Target: a bacterial repeat protein of the TIGR04076 family, or possibly one domain of it.

Target sequence: MKKFEYQIEKVTGHCSCGYKVGDIFQCEGMNTPCTPFCGGAYMALFPIQVALHNGATFNFEENPKSKGNLACPDNGYVVFKVTLIEE

Starting minibinder: SEEIKESTLEMLRMTLRYFKEHPKYKERTAKQTIRSIIEAVRAFLKASEGSKNKEELARKLKELDRRLKKAKSRSDFIEILESLMDIVEAVQ

Predicted complex (target, then binder):
């Protein structure tokens, strides 16, 4: 079962869920990392999780099995990175 | 495989529901989300070796990529998402 890591790279404004730079979340398969998890953030992250699960690589990334610069849809104040950490 | 297909469809259904129910999303953020979805569908097509219509579906995906560049309205985004679902459903 594939495992993924969500990492918060940047926070430039208010996050209603209280996320901060350095927060790390792990999730497996097609699941959220925890309950509750911010639904808006998940909408930005889940498509990349699915892409990585499907075998995508992002060759412009230092680690091609990751994708950063994923902004929360509310105001873009919270920016995430998703990494495939276990095949 | 059917697991990858169902996961990709579930992602599309969730996103489509979100876009229909949340009228206040920004154009830039919507495009970023749909761009990510196109990457997931592209990876799905690549992983679906042996599909007889893979090349046709890849062409349709490129056209949707171009449509996304010009999309502005909520209905534009919903139409693109629905077309992406059609592509995924068409894979054998």

All structures and binding effects here are computed and would need confirming by experiment.

## Trial 1

Q: Is the p.Tyr18Phe variant predicted to bind more poorly than the parent sequence, the best binder so far?

A: Yes, far more poorly. Binder Tyr18, in helix 1, rests against target Met43. Phenylalanine keeps the ring without its hydroxyl, yet no reliable complex emerges. The hydroxyl may matter, though the contacts do not show why.

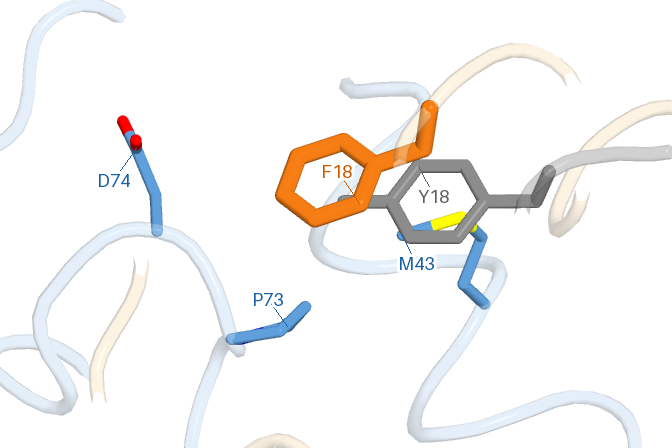
The p.Tyr18Phe swap near target Met43, Pro73 and Asp74, with the old side chain gray, the new one orange and target residues blue. Each close-up shows one of several predicted models, with close polar atoms joined by dashes; the text counts only contacts that most of the models share.

## Trial 2

Q: Can p.Phe44Tyr out-bind the parent sequence in the prediction?

A: No, it falls far short. Binder Phe44, in helix 2, only grazes target Asn54, and with tyrosine the binder cannot be placed confidently. So marginal a contact does not explain the loss.

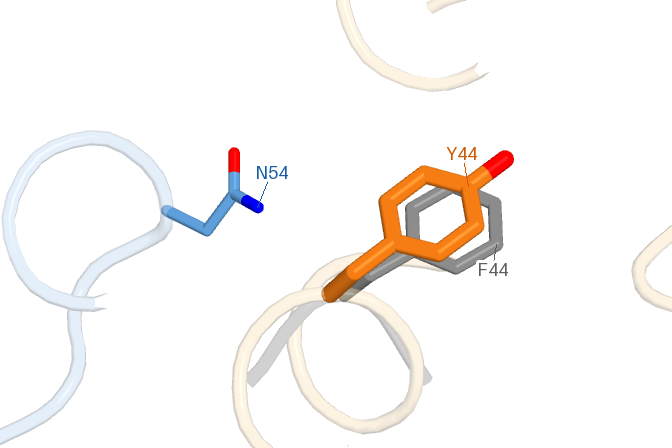
The p.Phe44Tyr swap beside target Asn54.

## Trial 3

Q: Would combining p.Met11Val, p.Tyr18Ile, p.Ala40Asn and p.Ala43Asp be expected to give a better binder?

A: No, a much worse one, with no dependable binding position. Binder Met11 lies against target Phe46, Pro47 and Val50, and Tyr18 against target Met43; shorter replacements may not reach. Binder Ala40 meets target Val50 and Ala51, and Ala43 meets target Asn54 and Ala56; larger polar groups may crowd them. No single swap can be blamed.

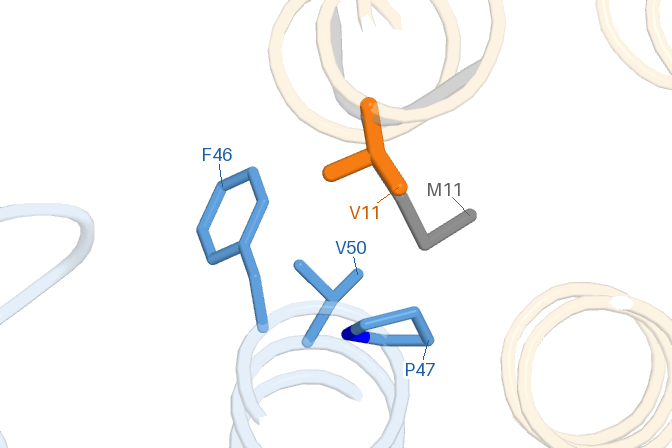
The p.Met11Val swap laid onto the earlier pose, with target Phe46, Pro47 and Val50.

## Trial 4

Q: Is the predicted effect of p.Ile4Val, p.Thr29Gly, p.Ser36Asn and p.Phe44Tyr on affinity positive, negative or null?

A: Strongly negative, and the docking is uncertain. In the parent, Ile4 touches target Asn54, Thr29 target Pro73, and Ser36 target Pro47 and Ile48. Glycine could loosen helix 2, but p.Phe44Tyr already caused a large loss alone, so little can be learned about the other swaps.

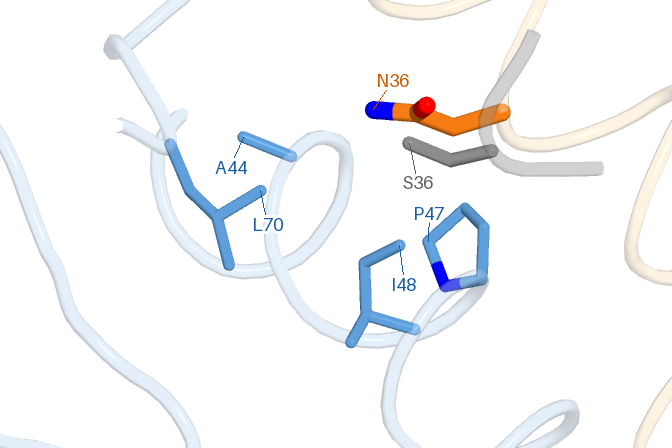
The p.Ser36Asn swap with target Ala44, Pro47, Ile48 and Leu70.

## Trial 5

Q: Does p.Thr33Arg improve modelled binding?

A: No, it makes it much worse. Binder Thr33, in helix 2, lightly brushes target Met43 and Pro47. Arginine yields no trustworthy complex, perhaps because a long, charged side chain suits this nonpolar patch badly.

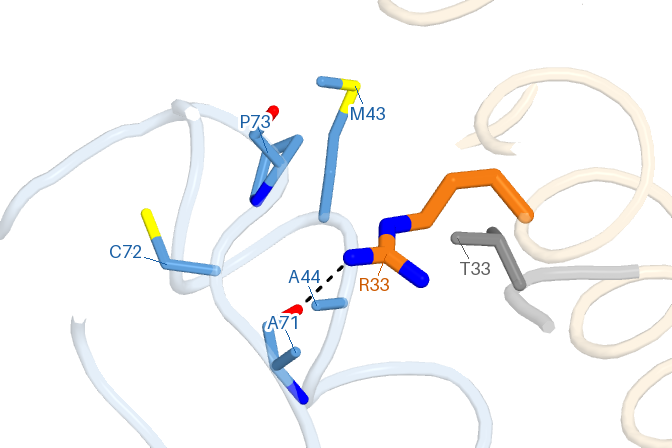
The p.Thr33Arg swap with target Met43, Ala44, Ala71, Cys72 and Pro73.

## Trial 6

Q: Is the p.Glu39Tyr variant a poorer predicted binder than the parent sequence?

A: No, it is a better one. Both residues, in helix 2, lean on Phe58 in a target loop, but an aromatic ring is probably a better partner for phenylalanine than a carboxylate is. Binder Thr29 also gains a hydrogen bond to the backbone of target Pro73. This variant becomes the parent sequence.

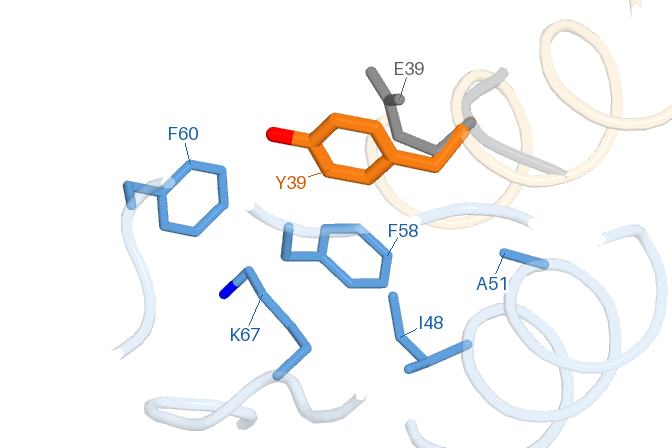
The p.Glu39Tyr swap with target Ile48, Ala51, Phe58, Phe60 and Lys67.

## Trial 7

Q: Can a variant with p.Met11Val, p.Lys26Arg, p.Gln32Glu and p.Ala43Val be expected to out-bind the parent sequence?

A: No, it falls far short, and its placement is unreliable. Binder Gln32 touches target Leu70 and Ala71 and hydrogen-bonds to the latter's backbone; glutamate lacks its side-chain donor. Valine shortens position 11 and adds bulk at 43, while the binder's loop residue Lys26 only skims target Asp74 and Asn75. These effects cannot be separated.

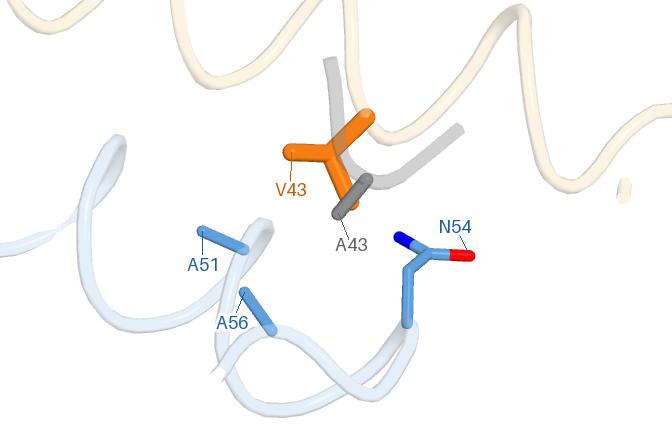
The p.Ala43Val swap with target Ala51, Asn54 and Ala56.

## Trial 8

Q: Would ordering p.Ile4Leu, p.Met14Ile, p.Thr15Met and p.Ala40Gln together get me a better predicted binder?

A: No, a far worse one, which docks differently. Binder position 14 leaves target Tyr42, Met43 and Phe46 for Ile48, Phe58, Phe60 and Lys67. Position 4 moves to target Asn75, and 15 from target Met43 to Pro47. Gln40 abandons target Val50, Ala51 and Asn54, touching Ala44 and hydrogen-bonding to the Met43 backbone. Glutamine may be too large for the original site, though no swap is isolated.

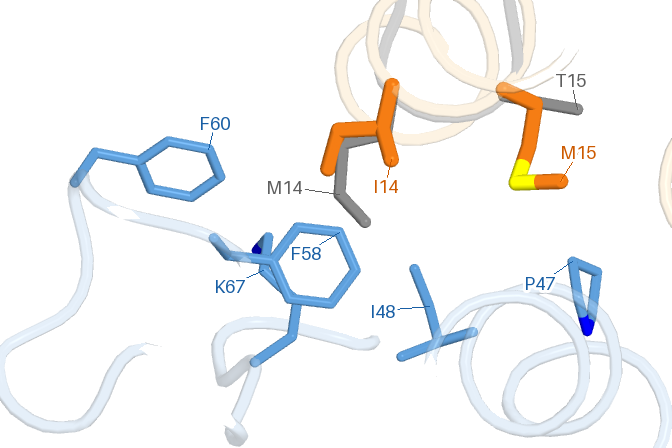
The p.Met14Ile and p.Thr15Met swaps, with the old binder laid onto the new pose, near target Pro47, Ile48, Phe58, Phe60 and Lys67.

## Trial 9

Q: Is the computed effect of p.Ile37Val on affinity positive, negative or null?

A: Positive. Binder position 37, in helix 2, sits against target Pro47 before and after. Valine is one carbon smaller and may fit more comfortably, although the unchanged contact leaves the cause open. The swap joins the parent sequence.

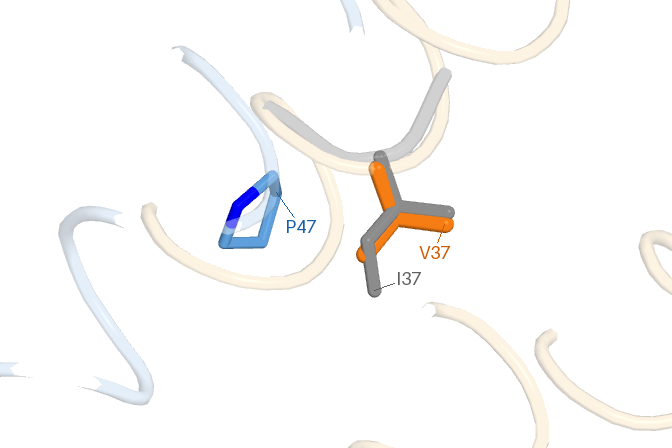
The p.Ile37Val swap against target Pro47.

## Trial 10

Q: Do p.Thr29Ala, p.Thr33Ile, p.Ser36Asn and p.Glu49Arg together improve predicted binding?

A: Yes. Where threonine made only light contact, binder Ile33 nestles against target Met43, Ala44 and Pro73. Asn36 keeps target Pro47 and Ile48 as neighbors and adds a hydrogen bond to the target Ala44 backbone. Ala29 still touches target Pro73 but loses its hydrogen bond, and loop position 49 has no lasting contact either way.

Elsewhere, binder Ala43 gains target Ala51, while Gln32 loses its packing against target Ala71. The new contacts at 33 and 36 plausibly help, but credit belongs to the group, and all four swaps enter the parent sequence.

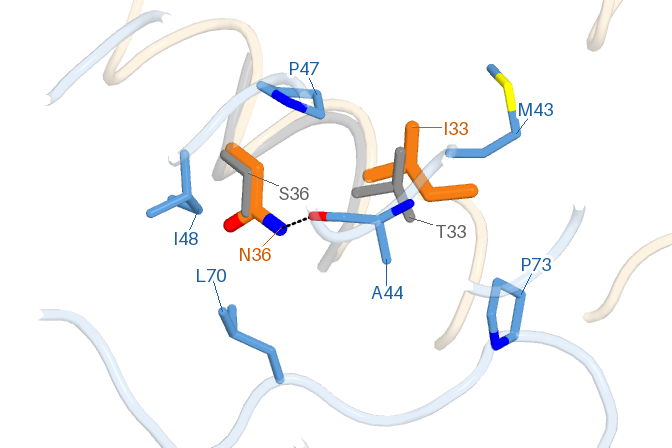
The p.Ser36Asn and p.Thr33Ile swaps with target Met43, Ala44, Pro47, Ile48, Leu70 and Pro73.

## Trial 11

Q: Is the p.Met14Arg variant expected to bind more poorly than the parent sequence?

A: No, about equally. Binder Met14, in helix 1, covers target Tyr42, Met43 and Phe46. Arginine retains Phe46 and hydrogen-bonds to Tyr42, but gives up Met43, and binder Ile33 loses target Pro73. The gains and losses may cancel. Met14 stays.

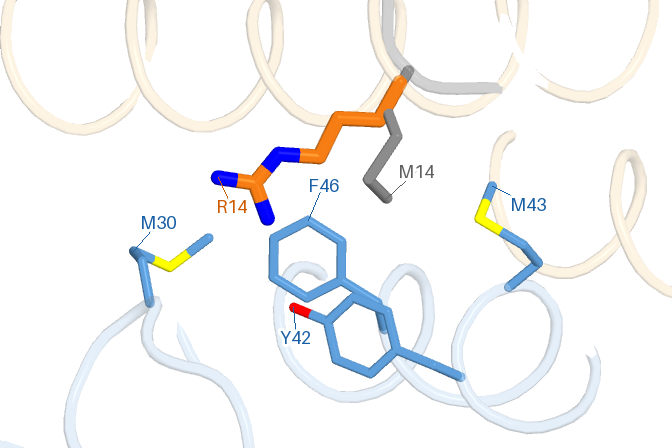
The p.Met14Arg swap with target Met30, Tyr42, Met43 and Phe46.

## Trial 12

Q: Can p.Lys31Ala out-bind the parent sequence in the model?

A: No, it roughly ties. Neither residue at this helix 2 position keeps contact with the target, which probably explains why losing the charge matters little. Lys31 is retained.

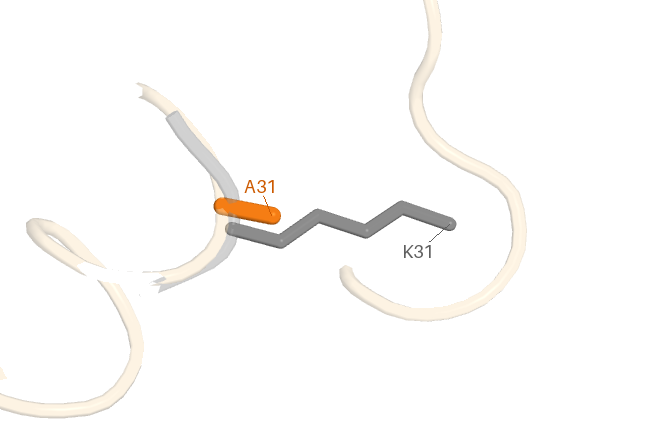
The p.Lys31Ala swap, with no target residue close enough to draw.

## Trial 13

Q: Would adding p.Phe44Tyr to the current parent sequence give a better predicted binder?

A: No, an equivalent one, so Phe44 stays. Either ring just grazes target Asn54. The same swap was very costly in trial 2, so its effect depends on the surrounding sequence; perhaps the improved interface tolerates more disturbance.

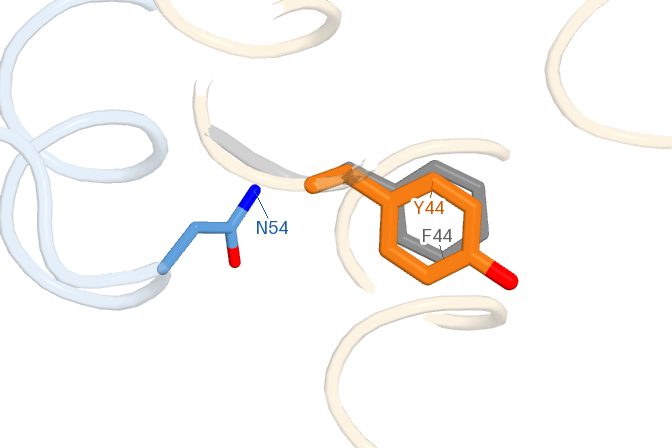
The p.Phe44Tyr swap in the current parent sequence, beside target Asn54.

## Trial 14

Q: Is the modelled effect of p.Tyr18Leu, p.Tyr39Phe, p.Ala40Leu and p.Phe44Tyr on affinity positive, negative or null?

A: Strongly negative, with no convincing complex. Since p.Phe44Tyr alone is neutral in this parent, suspicion falls on the others. Leucine removes the ring facing target Met43 and may overfill Ala40's place against target Val50 and Ala51, while Phe39 drops a hydroxyl near target Phe58. Their shares are unknown.

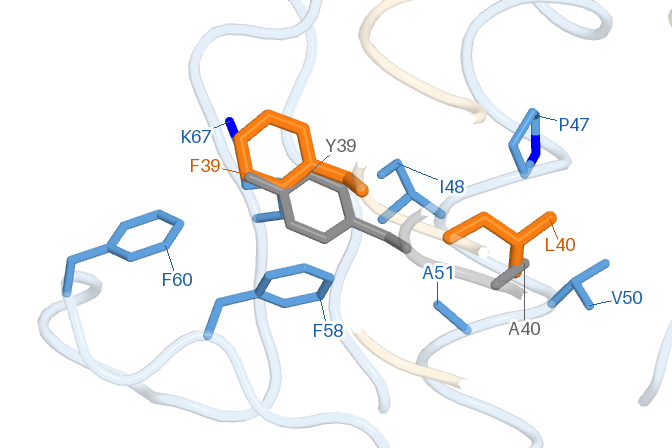
The p.Ala40Leu and p.Tyr39Phe swaps with target Pro47, Ile48, Val50, Ala51, Phe58, Phe60 and Lys67.

## Trial 15

Q: Do p.Met11Arg, p.Ala29Asn, p.Gln32Ile and p.Phe44Asn improve computed binding?

A: No, they make it far worse and leave the docking unresolved. Arg11 would bring charge to nonpolar target Phe46, Pro47 and Val50, and Ile32 has no side-chain donor for the target Ala71 backbone. Asn29 adds polarity beside target Pro73, and Asn44 removes a ring that might support the binder's fold. Any of these could contribute.

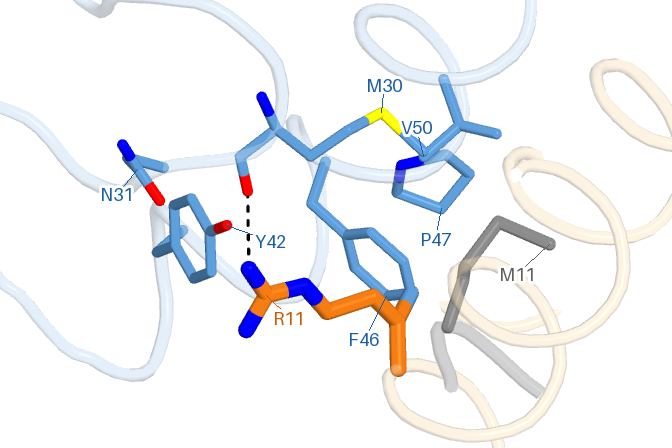
The p.Met11Arg swap with target Met30, Asn31, Tyr42, Phe46, Pro47 and Val50.

## Trial 16

Q: Is the p.Ser7Thr variant a poorer predicted binder than the parent sequence?

A: No, it is about equivalent. Binder Ser7, in helix 1, hardly reaches target Met30, whereas threonine, with its extra methyl, meets both Met30 and Val50. The added contact brings no clear benefit, and Ser7 stays.

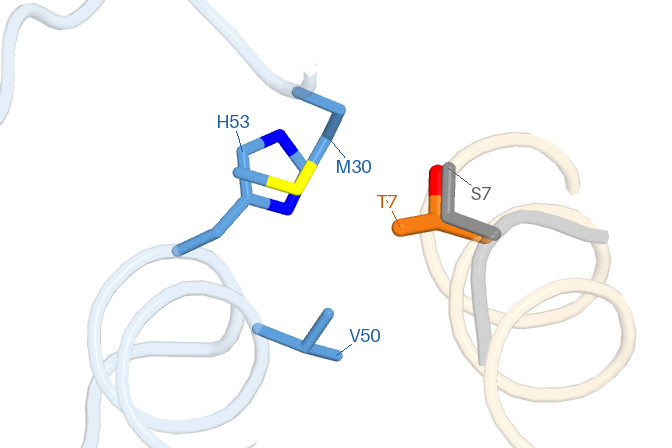
The p.Ser7Thr swap with target Met30, Val50 and His53.

## What the predictions favor

The best design comes from trial 10 and carries p.Thr29Ala, p.Thr33Ile, p.Ser36Asn, p.Ile37Val, p.Glu39Tyr and p.Glu49Arg. Its interface is confidently modelled, and it is predicted to bind far better than the start.

Final sequence: SEEIKESTLEMLRMTLRYFKEHPKYKERAAKQIIRNVIYAVRAFLKASRGSKNKEELARKLKELDRRLKKAKSRSDFIEILESLMDIVEAVQ

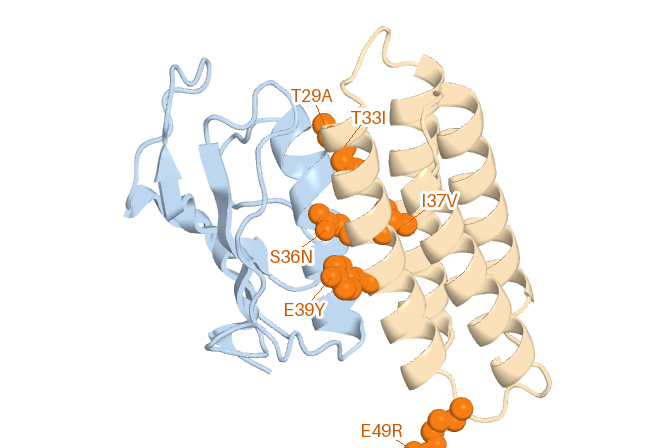
The final complex, with the target pale blue, the binder pale orange and side chains that differ from the start as orange spheres.

The predictions favor mostly nonpolar cover for the target's helical stretch from Tyr42 to Asn54. Binder helix 1 supplies Met11 against target Phe46, Pro47 and Val50, Met14 beside it, and Tyr18 on target Met43. Helix 2 supplies hydrophobic Ile33, compact Val37 on target Pro47, aromatic Tyr39 on target Phe58, and small alanines at 29, 40 and 43. Hydrogen bonds link binder Thr8 and the Ala40 backbone to target Asn54, and binder Gln32 and Asn36 to the backbones of target Ala71 and Ala44, respectively.

The clearest swaps to avoid, each tested alone in the starting design, are arginine at 33 and phenylalanine at 18. Replacing Met11 or Gln32, or enlarging Ala40 or Ala43, also looks unfavorable, though only in combination with other swaps. Positions 7, 14 and 31 allow some variation, while tyrosine at 44 is tolerated only in the improved design.